Side-chain replacements in an antibody Fv against methionine-tRNA ligase

The target was a bacterial methionine-tRNA ligase, possibly a single domain of it: MATIDDFHKIEMKVGTIISTEEIEGSDKLLKLKVDFGEESPRQVLSGIKNKVSTEALVGKQFPFVTNLEPRKMMGLESQAMILGAGDGEVFALFNPTNEVPSGTKLK

The starting binder was an antibody Fv: VH: QITLKESGPTLVKPTQTLTLTCTFSGFSFTGSLIVMSWIRQPPGKALEWLALILADGLKMNNPSLKSRLTVTKDTSKNQVVLTMTNMDPVDTATYYCARATLDIGYGYWGQGTLVTVSS VL: DIQMTQSPSSLSTSVGDRVTITCRASQGIYDGLAWYQQKPGKAPKLLIYEASTLASGVASRFSGSGSGTDFTFTISSLQPEDVATYFCQQLYDVPLTFGQGTKLEIK

The predicted pose of the binder on its target:
């Protein structure tokens, strides 16, 4: 049984996606620039390209895990993880019901 | 159709500098997730990754070769160039140009060019 | 550097047999692993990426599984044209190291 202390080990924040980059030759991967209210946006590499439209992403807010060890792809880091729900055929992302400042913590 | 082709000398003397050019077609080297690389294979041995370069100019070299490697690109000519200094007979290998994306790995390879280093 | 230990070094078996090759990483690499087939005098051909995803145009008898440090490559029913050397490669961090290879032959 997880405790509240276990829950608090994971840091989750609302991020605003500033931009997305698709790349020729990649069917799954998007490069996101995400604002968390920090000095500069974070780079996030996420396998959601075929699961959501870029229109649903840019300028919108989503929950991210922000304190995991960065995942590497060929030595490049992904600095947060977007939260999604699904098991393949069904996939969804989450938006706040109201706009909040970038970097607002989830609790 | 994506193609890659290595060109350059096939015989090099010890201590000389090797320069190999990869000329590619069928894609634009403008996306930040496209990775161009040099990979070599000594006869009968395992593949060894040498270096990568991305469209924005980010470069990473195999640290086991120290500062012997330089990789550059010429986007207008669709070329990536490997320069390797102080060649030695142990550097005899087939040299491949290869293209990857970060999430897929090396899906496109040139035919390779055998470079022999001997006196 | 992340070392990739491949087993067995060679394998001789019969047409129609199931073939299993393993690859172990010296540290966790998530699913950042690819499998290649190489025939003599030819460049490697990508078969599997992200540990388990079949590359475009690759026969369905090839498969991959695993995550973290332990990975498996399987040919469900060996065909004569599958005689080759097979390599794994980790794509997590530079240098992007290869396994030493498994030479597959038919009895």
């Amino acid at each position: 049984m997880a405790t509240i202390d276990d829950f608090h080990k994971i840091e989750m924040k609302v991020g605003t996606i500033i931009s997305t980059e698709e790349i020729e030759g990649s069917d799954k991967l998007l490069k996101l620039k995400v604002d968390f209210g920090e000095e500069s946006p974070r780079q996030v590499l996420s396998g959601i390209k075929n699961k959501v439209s870029t229109e649903a992403l840019v300028g919108k807010q989503f929950p991210f895990v922000t304190n995991l060890e960065p995942r590497k792809m060929m030595g490049l880091e992904s600095q947060a993880m977007i939260l999604g729900a699904g098991d393949g055929e069904v996939f969804a992302l989450f938006n706040p019901t109201n706009e909040v400042p970038s970097g607002t913590k989830l609790k | 159709q994506i193609t890659l082709k290595e060109s350059g000398p096939t015989l090099v003397k010890p201590t000389q500098t090797l320069t190999l050019t990869c000329t590619f077609s069928g894609f634009s080297f403008t996306g930040s997730l496209i990775v161009m690389s040099w990979i070599r294979q000594p006869p009968g041995k395992a593949l060894e990754w040498l270096a990568l370069i991305l469209a924005d100019g980010l470069k990473m070299n195999n640290p086991s070769l120290k500062s012997r490697l330089t990789v550059t690109k010429d986007t207008s000519k669709n070329q990536v160039v490997l320069t390797m200094t102080n060649m030695d007979p142990v550097d005899t290998a087939t040299y491949y140009c290869a293209r990857a994306t970060l999430d897929i790995g090396y899906g496109y390879w040139g035919q390779g060019t055998l470079v022999t280093v001997s006196s | 550097d992340i070392q990739m230990t491949q087993s067995p070094s060679s394998l001789s078996t019969s047409v129609g047999d199931r073939v299993t090759i393993t690859c172990r990483a010296s540290q966790g690499i998530y699913d950042g692993l690819a499998w290649y087939q190489q025939k003599p005098g030819k460049a490697p051909k990508l078969l599997i990426y992200e540990a388990s995803t079949l590359a475009s145009g690759v026969a369905s008898r090839f498969s991959g599984s695993g995550s973290g440090t332990d990975f498996t490559f399987t040919i469900s029913s060996l065909q004569p044209e599958d005689v080759a050397t097979y390599f794994c490669q980790q794509l997590y961090d530079v240098p992007l190291t290869f396994g030493q290879g498994t030479k597959l032959e038919i009895k």

All structures and binding effects were computed, and none was measured. Binder residues carry the prefix H: or L: for the heavy or light chain, target residues carry none, and numbering is sequential along each chain.

The site consisted mainly of two stretches of strand and loop, E21 to K31 and P70 to L76. The first met chiefly the heavy-chain loops CDR-H1 and CDR-H3. In the second, M74 lay among H:V35, H:L102, L:L91 and L:L96, while CDR-L3 made main-chain hydrogen bonds to M74 and G75. Salt bridges joined L:E50 to K28, L:D31 to R71 and L:D93 to K72. Each variant was built on the running best, initially the starting design.

The predicted effect of L:Y92Q, in CDR-L3, was essentially no change in binding. Like tyrosine, glutamine rested against K72 and hydrogen-bonded through its backbone to M74 and G75. Such bonds do not require an aromatic ring, which probably explained the tolerance. The replacement was not kept.

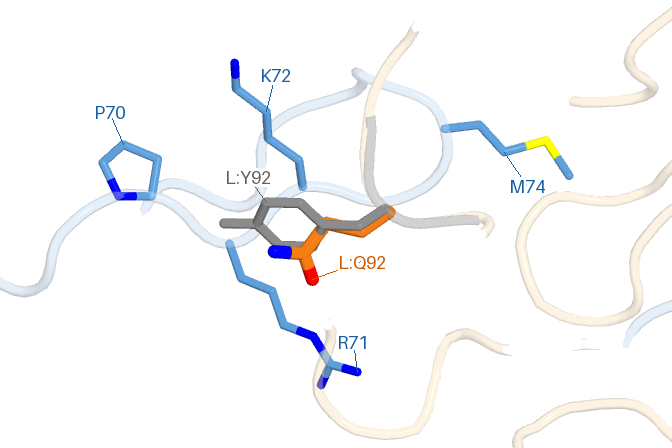
L:Y92Q is shown near P70, R71, K72 and M74, with the old side chain gray, the new one orange and the target residues blue. Here and below, any dashes link polar atoms that lie close in one sampled model; the text goes by what most predictions agree on, which may be fewer bonds.

For H:L102V, in CDR-H3, the computed change in binding was negligible. Leucine had touched M73, M74 and L76, whereas the shorter valine reached only the methionines, and H:I34 gained a contact with E24. The reach to L76 thus seemed dispensable, but with no advantage for valine, leucine stayed.

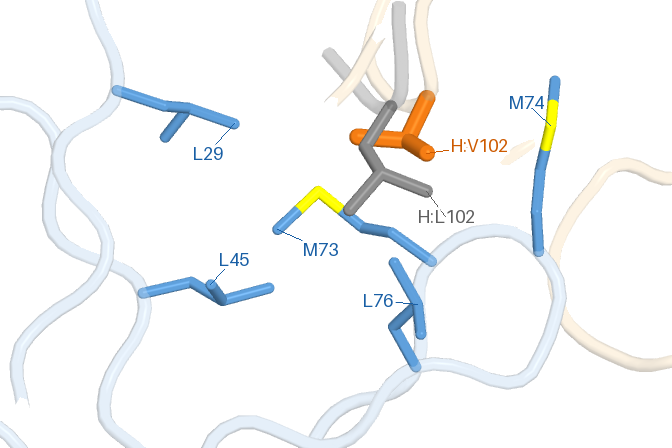
H:L102V is shown with target residues L29, L45, M73, M74 and L76.

Taken on its own, H:T101Y in CDR-H3 appeared to disfavor binding in the model. Threonine had only grazed G25, S26 and M74, and the tyrosine variant could not be placed reliably on the target. A large, rigid ring may have been hard to accommodate beside the G25 loop.

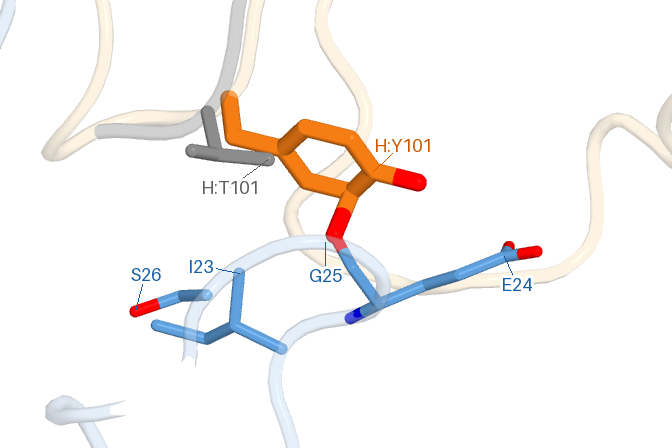
H:T101Y is shown beside target residues I23 to S26.

Modeling suggested that, upon H:A100L in CDR-H3, the binder lost affinity for the target. Alanine had been in marginal contact with M74, and no dependable complex emerged with leucine. Although leucine is chemically a good partner for methionine, there may have been too little room for it.

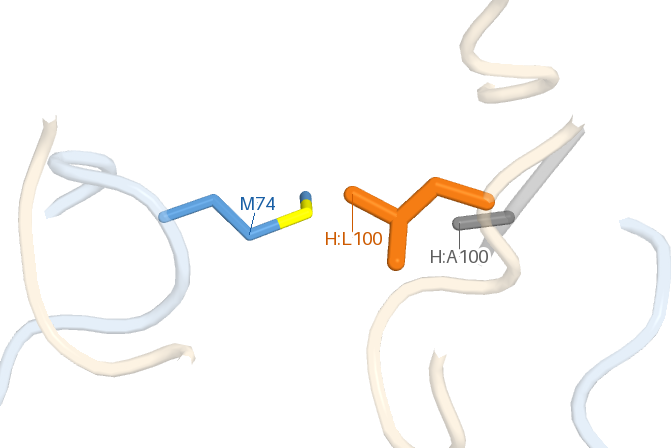
H:A100L is shown with target residue M74.

With H:L33E in CDR-H1, recognition of the target was expected to deteriorate. Leucine had lain against I23 and L29, while the position of the variant on the target was uncertain. A carboxylate would plausibly have had to shed water next to these nonpolar side chains, which could offer it no compensating bond.

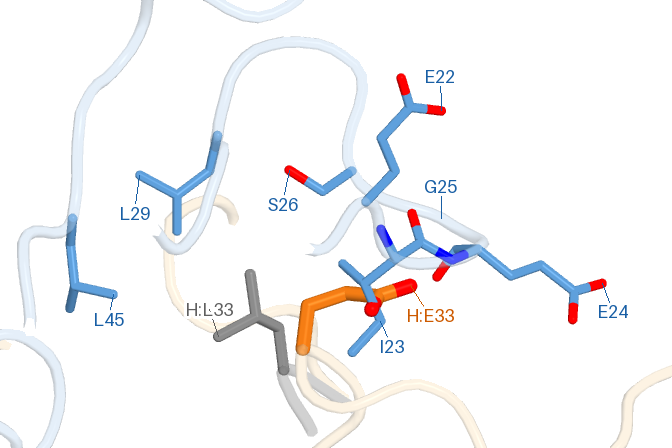
H:L33E, laid onto the earlier design's pose, is shown with target residues E22 to S26, L29 and L45.

Predicted binding by the L:D93L variant trailed that of the running best. This CDR-L3 aspartate had both leaned on K72 and formed a salt bridge with it. Leucine is similarly branched but uncharged, and it gave no trustworthy binding geometry, so the missing charge pair was the likely cause.

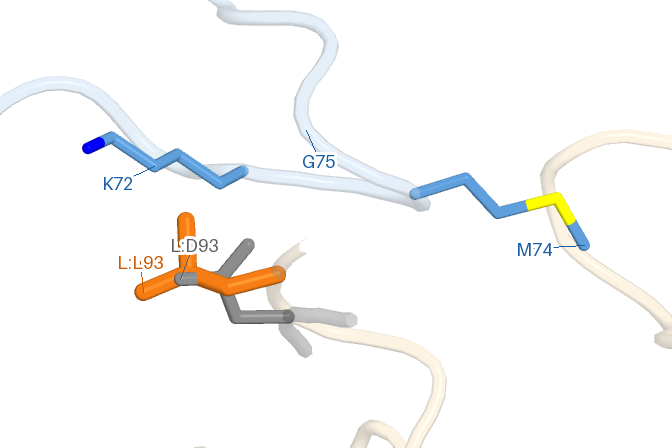
L:D93L is shown with target residues K72, M74 and G75.

The prediction for H:L33H was a loss of binding. The packing of leucine against I23 and L29 gave way to a poorly defined complex. Since histidine is mostly neutral, charge alone could not readily explain the results at this position, and the likelier common factor was a polar group replacing an aliphatic one.

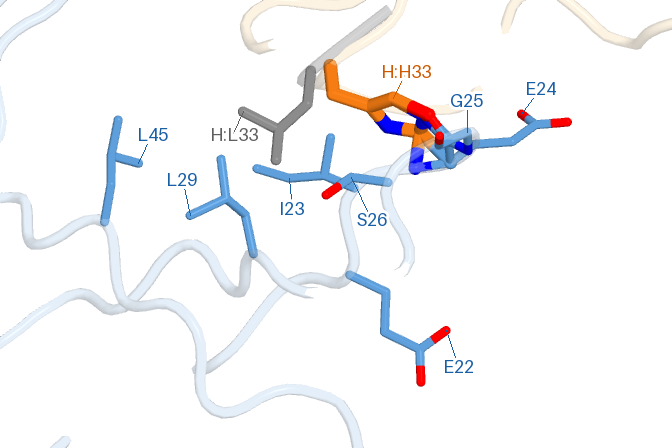
H:L33H is shown with target residues E22 to S26, L29 and L45.

For H:A100I, the computed change in binding was a decrease. Alanine's faint contact with M74 was not turned into a snug one, and the variant had no reliable fit. Moving the branch closer to the backbone than in leucine evidently did not relieve the suspected crowding.

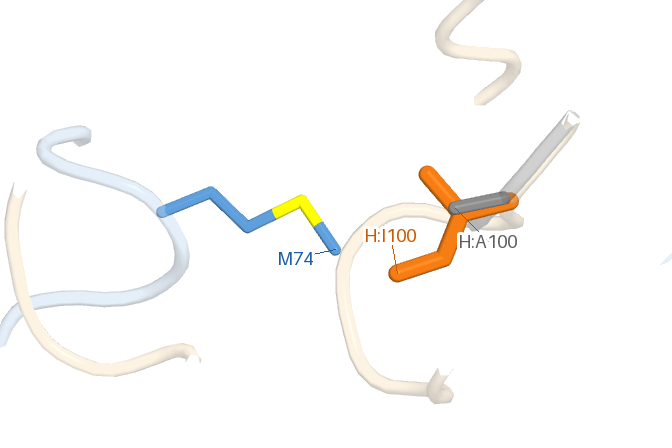
H:A100I, laid onto the earlier design's pose, is shown with target residue M74.

By itself, H:A100V appeared to weaken predicted binding. Even this modest enlargement beside M74 left the docking uncertain. Together, leucine, isoleucine and valine suggested that the position needed a small residue, and that a light contact does not always mark a cavity waiting to be filled.

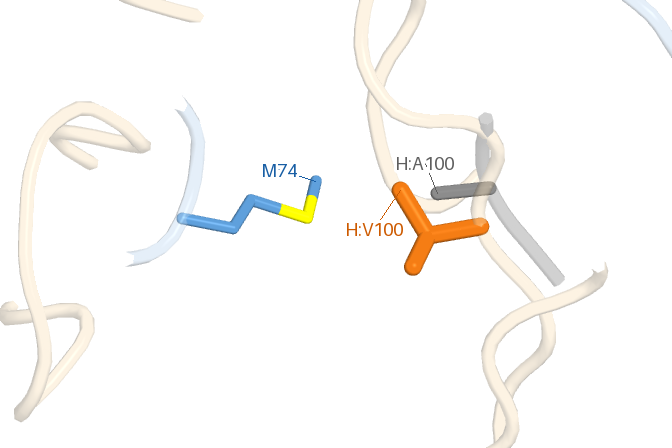
H:A100V is shown with target residue M74.

Modeling indicated that L:L91E, in CDR-L3, cost the binder affinity. Leucine had engaged M74 through both side-chain packing and a main-chain hydrogen bond. Glutamate yielded no credible arrangement, presumably because it brought a charge into the nonpolar surroundings of the methionine.

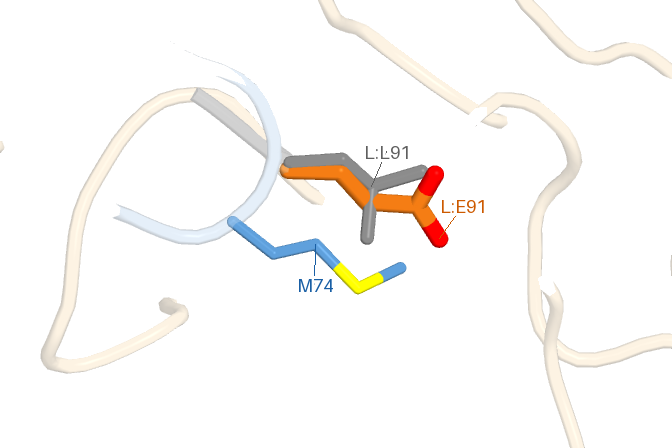
L:L91E, laid onto the earlier design's pose, is shown with target residue M74.

With L:Y30Q in CDR-L1, recognition was expected to continue much as before. Tyrosine had merely brushed R71, whereas glutamine hydrogen-bonded to the backbone of P70 and K72. Elsewhere, L:E50 gained a salt bridge to R71 and H:L33 lost touch with L29. The new polar bonds may have done little more than replace bonds to water, and the replacement was not carried forward.

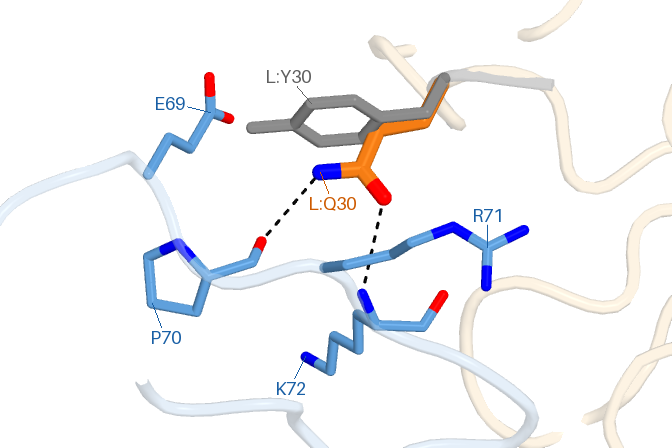
L:Y30Q is shown with target residues E69 to K72, the old binder being laid onto the new pose.

Computed binding by the H:I104F variant fell behind that of the running best. This CDR-H3 isoleucine had scarcely reached G25, and with phenylalanine the model settled on no clear complex. So slight a contact did not explain the loss. The starting design remained the running best.

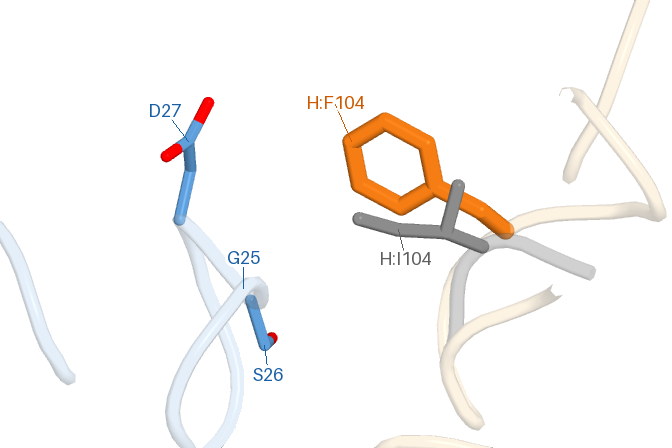
H:I104F is shown with target residues G25, S26 and D27.

The prediction for L:L91I was a gain in binding. Isoleucine preserved leucine's main-chain hydrogen bond and its packing with M74. Nearby, H:A100 now packed against M74, while H:I34 met E24 and H:L33 exchanged L29 for K31. Similar shifts had accompanied the neutral L:Y92Q, so they did not fully account for the gain. Isoleucine may simply have fitted better while keeping the nonpolar character that glutamate lacked. This variant became the running best.

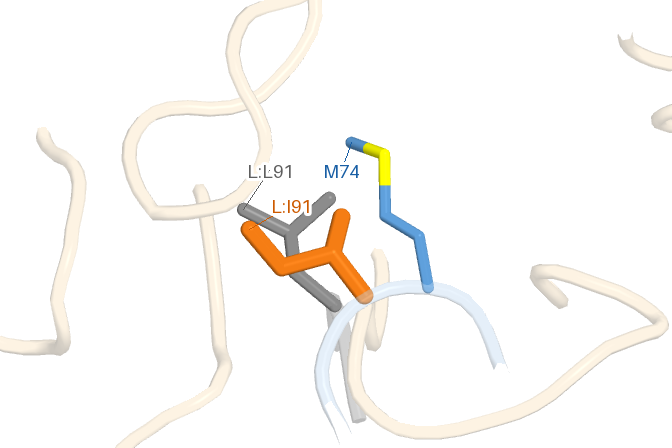
L:L91I is shown with target residue M74.

For H:M60K, in CDR-H2, the computed change in binding was an increase. Methionine had rested on G75 and L76, yet lysine only skimmed G75. H:L54 came into contact with L76, and H:T101 lost its packing on S26. Lysine may have suited a partly exposed position while H:L54 took over the nonpolar contact, although the contacts alone gave no clear reason for a gain. The replacement joined L:L91I in the running best.

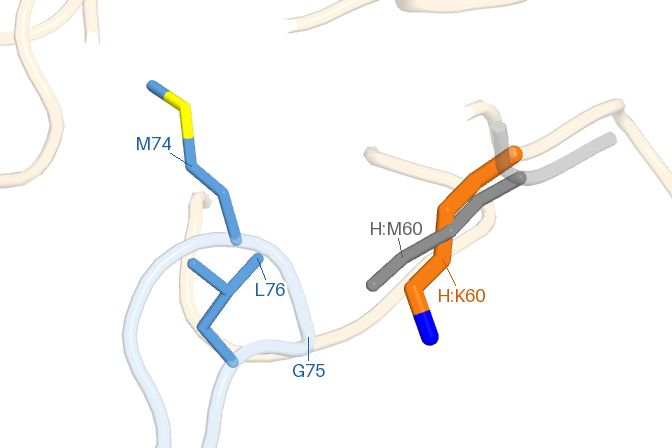
H:M60K is shown with target residues M74, G75 and L76.

Considered alone, H:L102P appeared to disfavor binding in the model. In the running best, this leucine spanned I23, L45, M73, M74 and L76. Proline kept M73 and L76 and added L29, but gave up the rest. H:T101 reached I23 and H:Y106 reached M74, while H:S32 and H:I34 parted from E24, and H:L58 from L76. Valine had been tolerated in the starting design and had kept hold of M74, so the loss of that contact, or proline's restriction of the loop backbone, was a plausible cause.

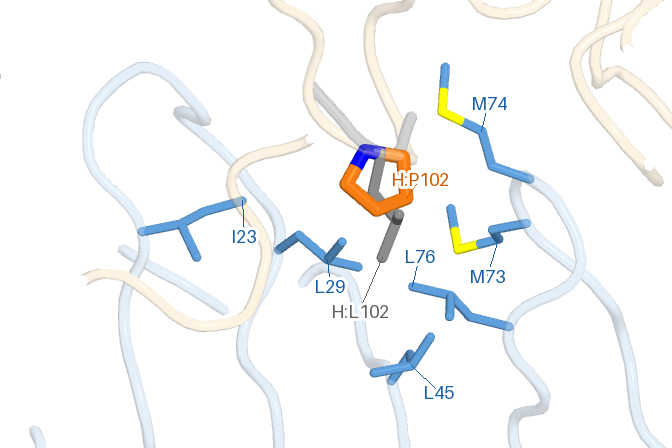
H:L102P is shown with target residues I23, L29, L45, M73, M74 and L76.

Modeling suggested that the binder lost affinity upon H:S32H, in CDR-H1. Serine had hydrogen-bonded to E24. Histidine instead lay against E24 and bonded to it backbone to backbone, and H:T101 regained S26. The contacts did not make the penalty obvious, though a compact hydroxyl may have suited this polar edge better than a ring.

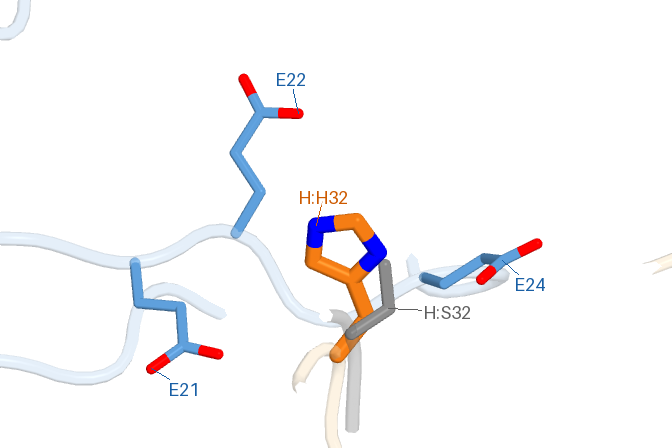
H:S32H is shown with target residues E21, E22 and E24.

With L:D93Y, recognition of the target was expected to deteriorate sharply. Aspartate had still held K72 by packing and a salt bridge, whereas the tyrosine variant had no convincing placement. As with leucine, removal of the negative charge was the probable cause, perhaps aggravated here by bulk.

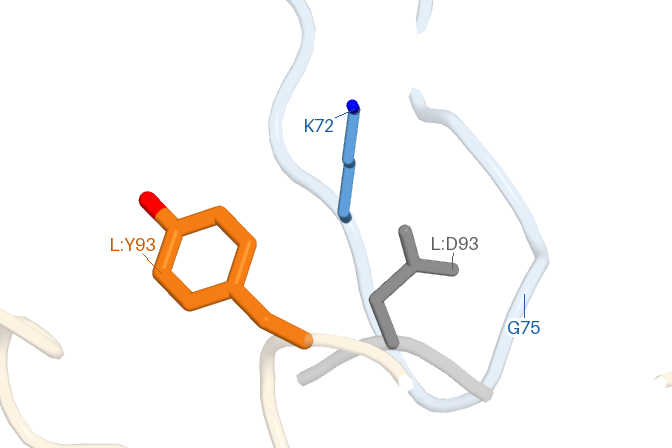
L:D93Y is shown with target residues K72 and G75.

Predicted binding by the H:T101L variant surpassed that of the running best. Threonine had packed only against G25, while leucine extended along I23, G25 and S26. CDR-H1 also adjusted, as H:S32 traded its hydrogen bond to E24 for bonds to E21 and K31, and H:L33 reached E21. The contacts of H:I34 with E24 and H:L54 with L76 were lost. A flexible aliphatic side chain apparently could follow this target loop where the larger, stiffer tyrosine tried in the starting design could not. The replacement was kept.

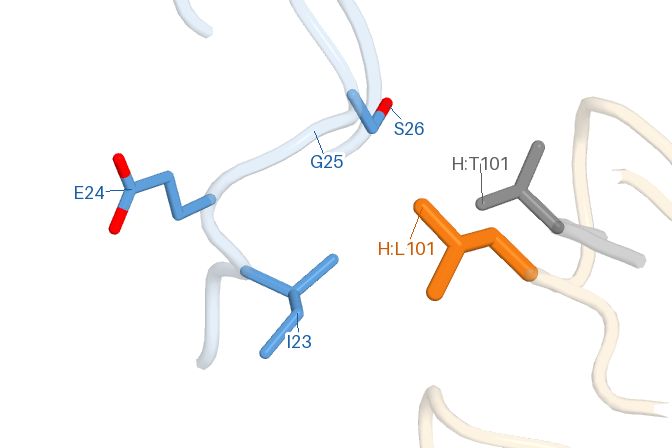
H:T101L is shown beside target residues I23 to S26.

The best design overall combined L:L91I, H:M60K and H:T101L: VH: QITLKESGPTLVKPTQTLTLTCTFSGFSFTGSLIVMSWIRQPPGKALEWLALILADGLKKNNPSLKSRLTVTKDTSKNQVVLTMTNMDPVDTATYYCARALLDIGYGYWGQGTLVTVSS VL: DIQMTQSPSSLSTSVGDRVTITCRASQGIYDGLAWYQQKPGKAPKLLIYEASTLASGVASRFSGSGSGTDFTFTISSLQPEDVATYFCQQIYDVPLTFGQGTKLEIK

Its interface was modeled with confidence, and it was predicted to bind far better than the starting design.

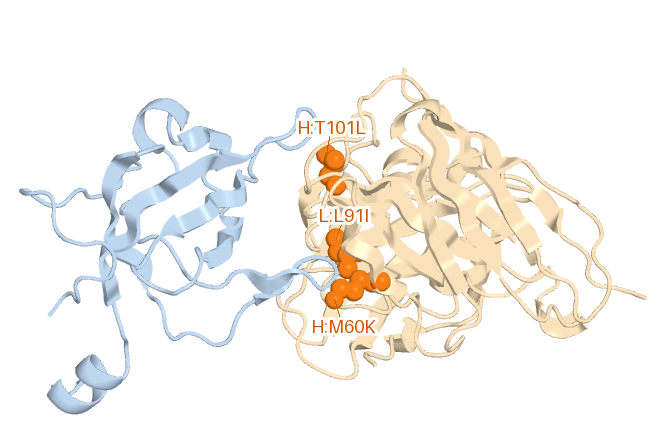
The whole final complex is shown with the target pale blue, the binder pale orange and the side chains from L:L91I, H:M60K and H:T101L as orange spheres.

The predictions favored a binder that surrounded M74 with largely nonpolar side chains, namely H:V35, H:A100, H:L102, H:Y106, L:I91 and L:L96, and held the backbone of M74 and G75 through CDR-L3. Within that group they preferred isoleucine at L:91 and alanine at H:100, and accepted leucine or valine at H:102. Along the stretch from E21 to K31, they favored leucine at H:33 and H:101 and a small hydrogen-bonding serine at H:32. Aspartate was preferred at L:93, opposite K72, while the salt bridges from L:D31 and L:E50 persisted but were not tested. Lysine was favored over methionine at H:60, and L:30 and L:92 tolerated glutamine without benefit.

The predictions argued against polar or charged groups at H:33, a negative charge at L:91, removal of the charge at L:93, enlargement of H:100 and proline at H:102. They also disfavored the aromatic rings tried at H:32, H:101 and H:104. In the models, this target was best served by medium-sized aliphatic side chains on its nonpolar patches and acidic partners for its basic residues.